Side-chain substitutions in a minibinder for aspartate kinase

The target is a bacterial aspartate kinase.

Target sequence: MKDGLRTVPDGSEMDKFPMEGCKVIGGLFQAEFFSSPTKGVLTDILGQFAENRINLDLLTGRQTDDRLMVNCLVSSGDAERAKSLIQSDPDPGKHAVFREAVDVLSIFPHKADLRAVGLGLLAFAQKGIPLFGFCSSLSTLAFITDPNQTEMALSALGACFDLPKAVSTASEE

Starting binder sequence: QNENELRTEIKKLKDDKGTRYFLVIKYKGRTLIVEIDSPNPGGLSASPVEQPDVSEDDLELVDL

Folding the sequences together gives this model.
Amino acid sequence: MKDGLRTVPDGSEMDKFPMEGCKVIGGLFQAEFFSSPTKGVLTDILGQFAENRINLDLLTGRQTDDRLMVNCLVSSGDAERAKSLIQSDPDPGKHAVFREAVDVLSIFPHKADLRAVGLGLLAFAQKGIPLFGFCSSLSTLAFITDPNQTEMALSALGACFDLPKAVSTASEE
Amino acid sequence: QNENELRTEIKKLKDDKGTRYFLVIKYKGRTLIVEIDSPNPGGLSASPVEQPDVSEDDLELVDL
């Protein structure tokens, strides 16, 4: 008589949002810096990364006014070289923010469903878990987390998403 | 109960410095606003993810 609600025994009043995959990538370094879109600073920095064989795990940008705020993730093994390259340019280097260790928690698929995006962001906010970034791509929601809180983040998402066991990897093991 | 439906909308603020986009999330009487880089649901991001210094009353729905 009450069978439809027994799939979410946590006292939730709604069914969990279904997901087919869950991954955690550790061993990442995060750099946030400003780039002027008219000076080609981002292109120069990315060219230097390519010359130094530094792979990007994630790249996002947000443009406001005459600034582009860039967020990029590289393997922690590349962190010192990436940091040096960004800091060698006095414009972005002067204002850059670095996080020596972050994880990326990915869940999928979401099919550009704003409900899934909202649920994910709300899960972090309701638990007071810091979120250093997120990205919605074709079918993946990616959350940039503090490694010390990735398990709490997984638990928070598991309260509103039906998640399989996370597949964990490290970028530099 | 199912009275408090999750609502997620993309809104914007346009001023003399350009257009800024925000994700507005409402659930069970709580509102979360996150500034985002794009109005496209399948290609949006934020970093850092912080509460922006804006009021929802100043925001407009994004045109379809």

Every structure and binding outcome here comes from computational prediction, not measurement.

Round 1 combines R30H, P41V and P48Y in the binder. In summary, the prediction is a large setback against the starting design, which remains the reference. Originally, P41 rests against target A112 and L114, P48 meets target M69, and R30 grazes target Q126. The variant cannot be placed reliably on the target, so no contacts explain the loss.

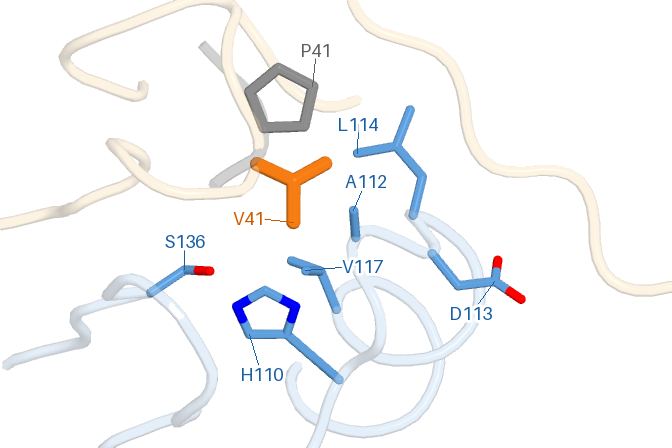
Binder P41V is shown with target A112, L114 and S136, with the old side chain gray, the new one orange and target residues blue. Dashes in these pictures mark polar contacts in a single prediction; the text counts only contacts that most of the models share.

In round 2, introducing T8V into the binder's first strand increases its predicted affinity, and the variant becomes the reference. Valine gives up threonine's hydrogen bond to the backbone of target L114 but still lies against L114 and G118. The two side chains are similar in shape, so this patch probably prefers a methyl group to a hydroxyl.

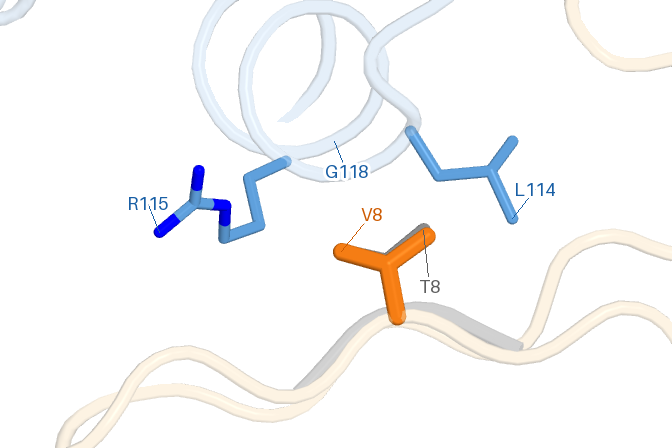
Binder T8V is shown with target L114, R115 and G118.

Round 3 examines the loop substitution G43F, and predicted binding is about level with the reference, which stays. Both residues make a backbone hydrogen bond with target S136, and the ring adds no packing. Elsewhere, binder E35 loses its salt bridge to target R62.

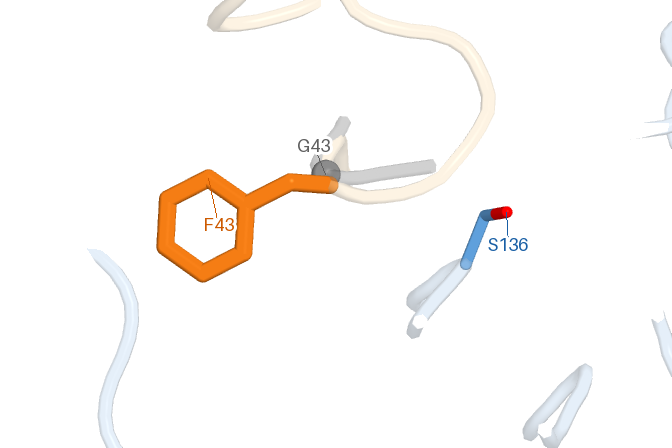
Binder G43F is shown beside target S136.

In round 4, calculations indicate that V8A, S47A and P48T together strongly disfavor complex formation, and they are dropped. Binder A8 keeps target L114 but loses G118. A47 lacks the hydroxyl that bonded to target E32 and N71, although T48 now bonds to E32. Binder P41 also loses its contacts. Reduced packing may contribute, but the three effects cannot be separated.

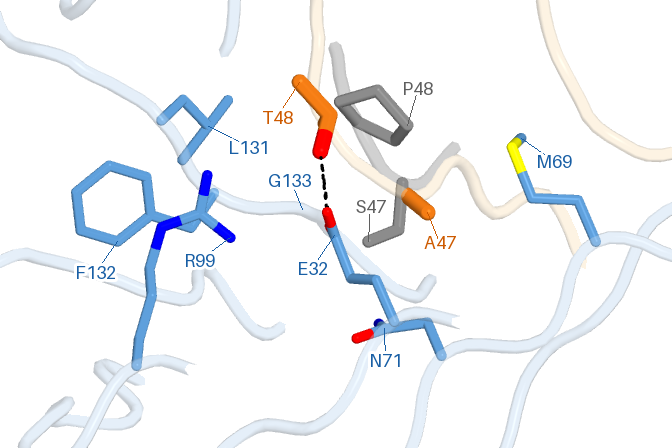
Binder S47A and P48T are shown with target E32, M69 and N71.

For L23V in round 5, the predicted change in binding is an increase, giving a new reference. This second-strand position hardly reaches the target: leucine skims L114, V117 and L121, and valine only L121. The benefit may be indirect, since binder V34 now meets target L121, D37 meets target G61, and L44 gains a hydrogen bond to target S136, while P41 loses its contacts.

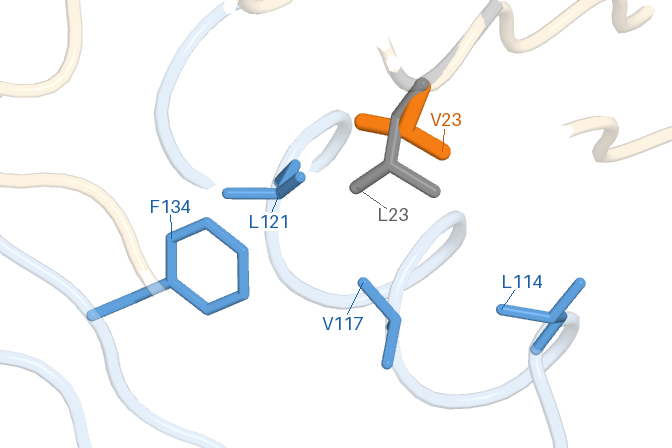
Binder L23V is shown with target L114, V117, L121 and F134.

Round 6 brings K17D, I25V and P48N, which amount to a neutral change in predicted binding and are not kept. Binder D17 puts a like charge near target D65, and V25 retains target G118 but loses L121 and L122. N48 adds a backbone hydrogen bond with target F132, while S47 loses its bonds to target Q30, E32 and N71. Either those losses cost little or the new bond offsets them.

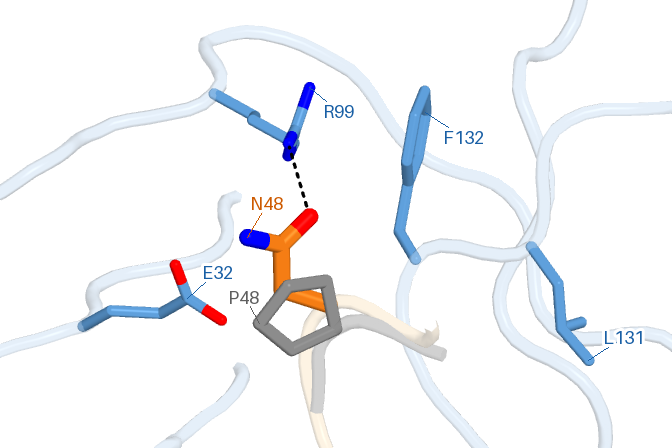
Binder P48N is shown with target E32, L131 and F132.

In round 7, introducing G18Y, L32F and P48H sharply decreases predicted affinity, so the reference stands. In the binder's third strand, L32 covers target L121, L122 and A125, whereas phenylalanine reaches only A125. Y18 gains contact with target D65, H48 bonds to target E32, and the binder shifts. A rigid ring may fit the target helix poorly, though L32F is not tested alone.

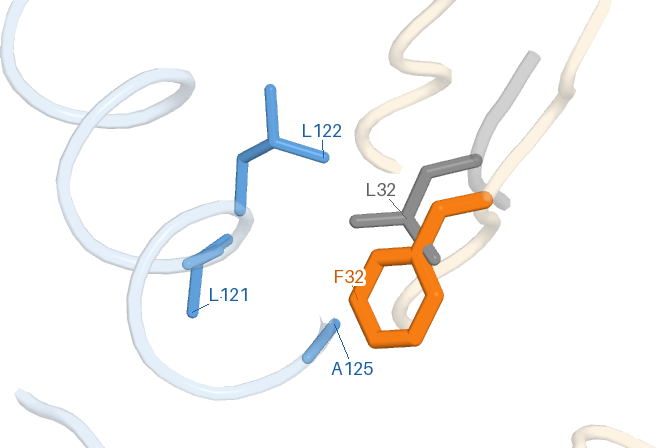
Binder L32F is shown with target L121, L122 and A125.

Round 8 examines V49K, and the result is a large predicted loss relative to the reference, which is retained. This loop valine lies against target L131, G133 and F134 and makes a backbone hydrogen bond with L131. Lysine finds no stable contact, and nearby binder S47 loses its bonds to target Q30 and N71. A long, charged side chain appears ill suited to this nonpolar patch.

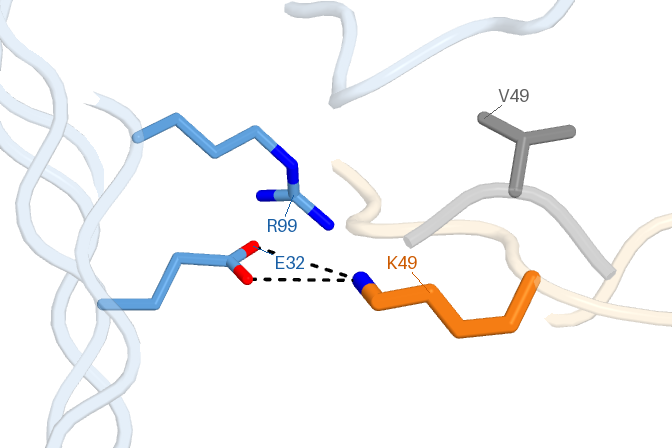
Binder V49K is shown with target E32 and R99, with the old binder overlaid on the new pose.

In round 9, calculations indicate that P48M disfavors complex formation, and it is set aside. The loop proline only brushes target E32, L131 and F132, whereas methionine presses against E32, F34 and M69. The binder shifts, however, separating its I25 from target L122 and costing L44 a hydrogen bond to target S136. The local gain seems to come at the expense of the wider fit.

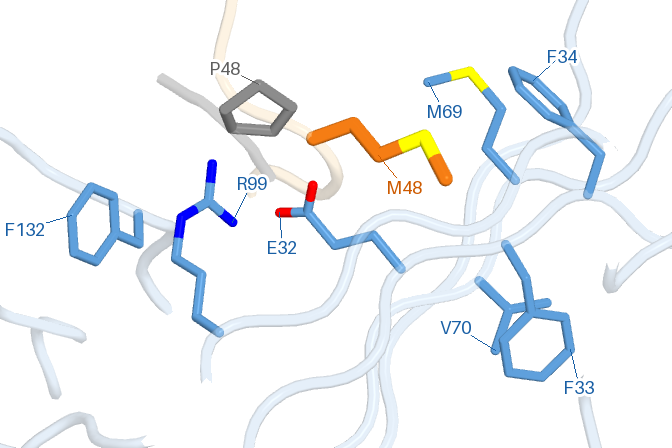
Binder P48M is shown with target E32, F34 and M69.

For I25L in round 10, the predicted change in binding is a large decrease, and the reference holds. From the binder's second strand, isoleucine spans target G118, L121 and L122. Leucine keeps only L122, and binder L6 and L32 also lose contacts along that helix. Since valine is tolerated in round 6, branching at the beta carbon, which also suits strands, may matter more than size.

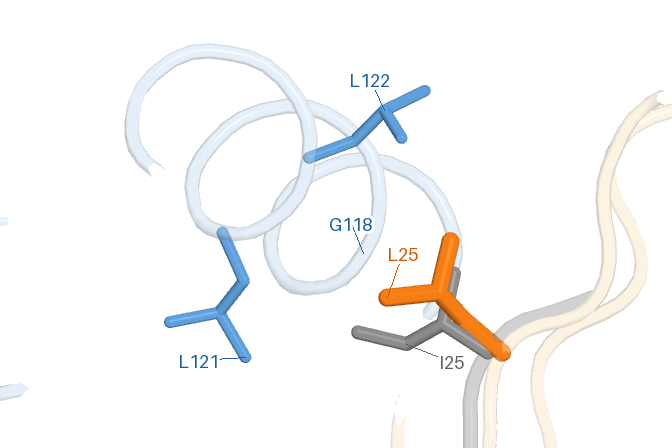
Binder I25L is shown with target G118, L121 and L122.

Round 11 combines Y27F, A46N and P48Q; the overall prediction is a large setback, and none is kept. Binder F27 touches target L122 just as tyrosine does. In the fourth strand, N46 loses alanine's packing and backbone hydrogen bond with target F134, while Q48 has no lasting partner. Disrupted strand pairing is a plausible cause, although the substitutions are not separated.

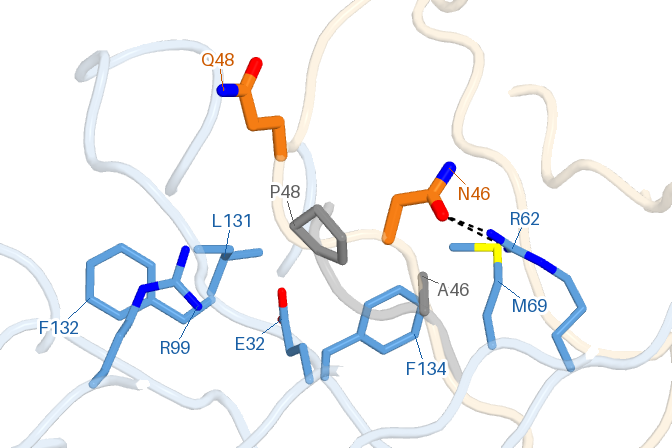
Binder A46N and P48Q are shown with target E32, M69, F132 and F134.

In round 12, introducing I25M greatly decreases predicted affinity, leaving the reference in place. No dependable bound arrangement emerges to compare with isoleucine's contacts on target G118, L121 and L122. Methionine is hydrophobic but flexible and unbranched, so the result fits the proposed preference for beta branching.

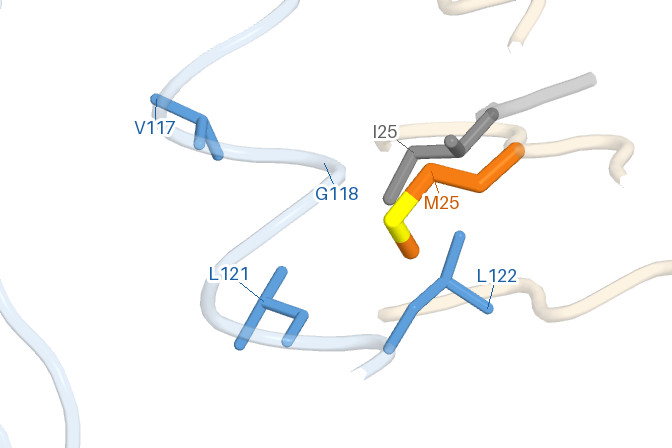
Binder I25M is shown with target V117, G118, L121 and L122.

Round 13 examines L44Q in the fourth strand; predicted binding falls below the reference, and leucine stays. Glutamine preserves the contact with target F134 and the backbone pairing with S136, but loses a further hydrogen bond to S136. Binder L32 also parts from target L122. A polar amide is probably a poorer neighbor for the target's aromatic ring.

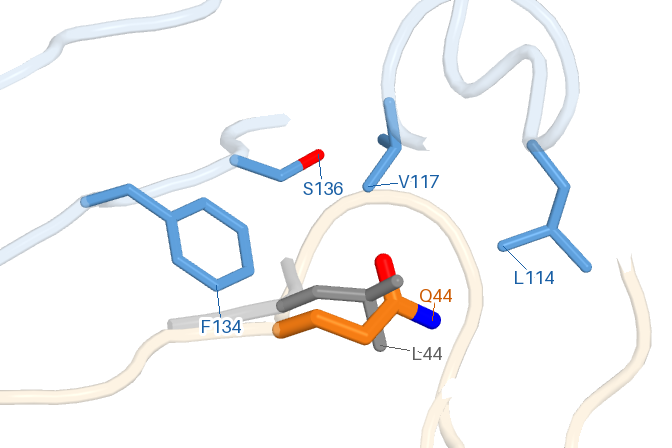
Binder L44Q is shown with target L114, V117, F134 and S136.

In round 14, calculations indicate that P48I strongly disfavors complex formation, and it is discarded. Isoleucine replaces proline's glancing contacts with packing against target F34, but binder I36 leaves target F134, D37 leaves target G61, and S47 loses its bond to target Q30. As with methionine, a bulky hydrophobic residue here appears to disturb contacts elsewhere.

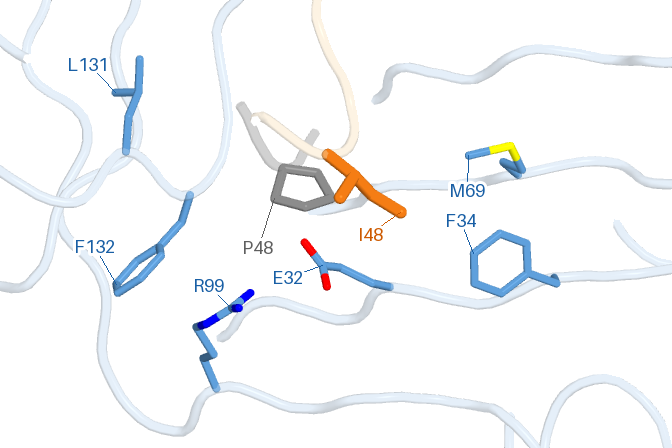
Binder P48I is shown with target E32, F34 and M69.

For K17D, V23L and G43F in round 15, the predicted change in binding is an increase, and this variant becomes the reference. Where binder K17 scarcely reaches target D65, D17 forms a backbone hydrogen bond with it despite their like charges. F43 settles against target C135 and S137, and the restored L23 remains peripheral. K17D and G43F each appear in an earlier neutral round, so their value may depend on context, and no single substitution can take the credit.

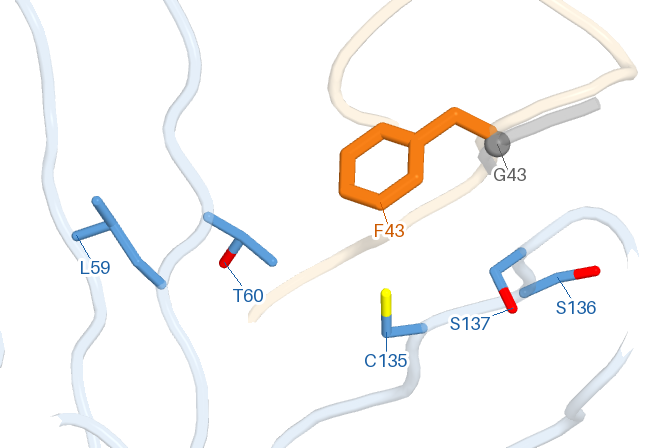
Binder G43F is shown with target C135, S136 and S137.

Round 16 makes L44R, in sum a large predicted setback that is not carried forward. Arginine abandons leucine's contact with target F134 and backbone pairing with S136, instead bonding to the backbone of target L59 and lying against T60 and C135. The binder shifts, breaking its D17 bond to target D65 and its D37 salt bridge to target R62. Together with L44Q, this suggests that the position needs a nonpolar side chain.

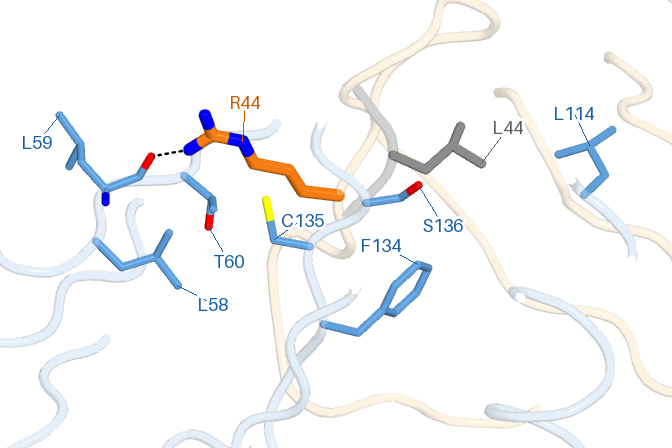
Binder L44R is shown with target L59, T60, F134 and C135.

In round 17, introducing G42K leaves predicted affinity essentially unchanged, and the reference stays. The loop glycine skims target S136, S137 and L138, while lysine rests against L138. Neighboring binder F43 trades target S137 for L138, a rearrangement with no apparent net benefit.

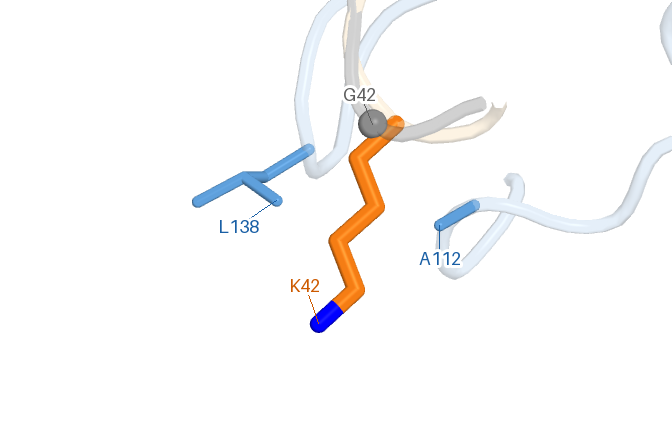
Binder G42K is shown with target A112 and L138.

Round 18 examines R30L, I36E and V49Q, and the result is a large predicted loss relative to the reference. In the reference, binder R30 hydrogen-bonds to target Q126, I36 touches target F134, and V49 covers target L131, G133 and F134. The variant has no reliable placement, so the cause is uncertain, but it removes a hydrogen-bond donor and makes two nonpolar contact residues polar.

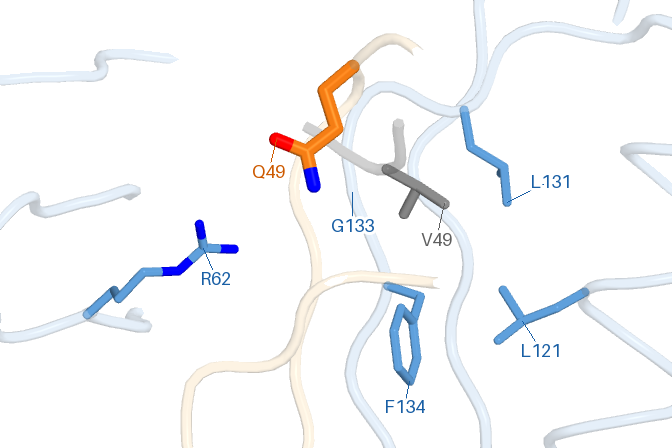
Binder V49Q is shown with target L131, G133 and F134, with the variant overlaid on the earlier design's pose.

The best design overall is the reference from round 15. It differs from the start by T8V, K17D and G43F, has a confidently modelled interface, and is predicted to bind far better.

Final binder sequence: QNENELRVEIKKLKDDDGTRYFLVIKYKGRTLIVEIDSPNPGFLSASPVEQPDVSEDDLELVDL

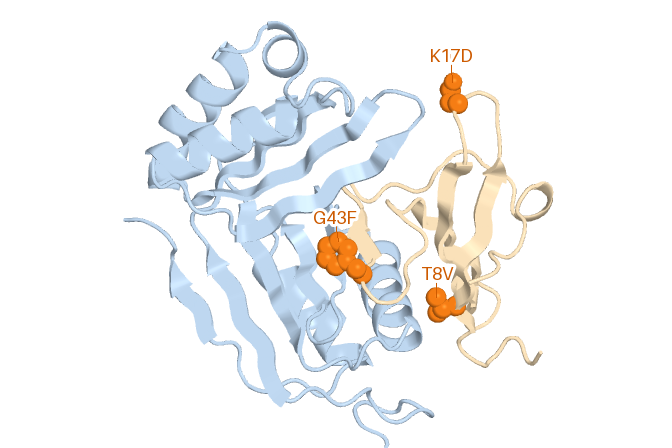
The final complex is shown with the target pale blue, the binder pale orange, and the side chains changed by T8V, K17D and G43F as orange spheres.

The predictions favor a binder that covers the target helix from L114 to A125 with closely fitted hydrophobic side chains, here binder L6, V8, I10, I25, Y27, L32 and V34. Valine is preferred to threonine at position 8. Position 25 appears to need beta branching, since both leucine and methionine are costly.

They also favor backbone pairing of binder L44, A46 and V49 with target S136, F134 and L131, respectively. Positions 44 and 49 are best kept nonpolar, and a small residue at 46 seems prudent. Around this core, binder F43 lies against target C135 and S137, acidic E35 and D37 pair with target R62, and D17, R30 and S47 supply hydrogen bonds, although the separate value of these contacts is unproven.

The changes to avoid, according to the predictions, are polar or charged residues at binder position 44, lysine at 49, and bulky hydrophobic replacements for P48, which gain local contacts while loosening the interface elsewhere.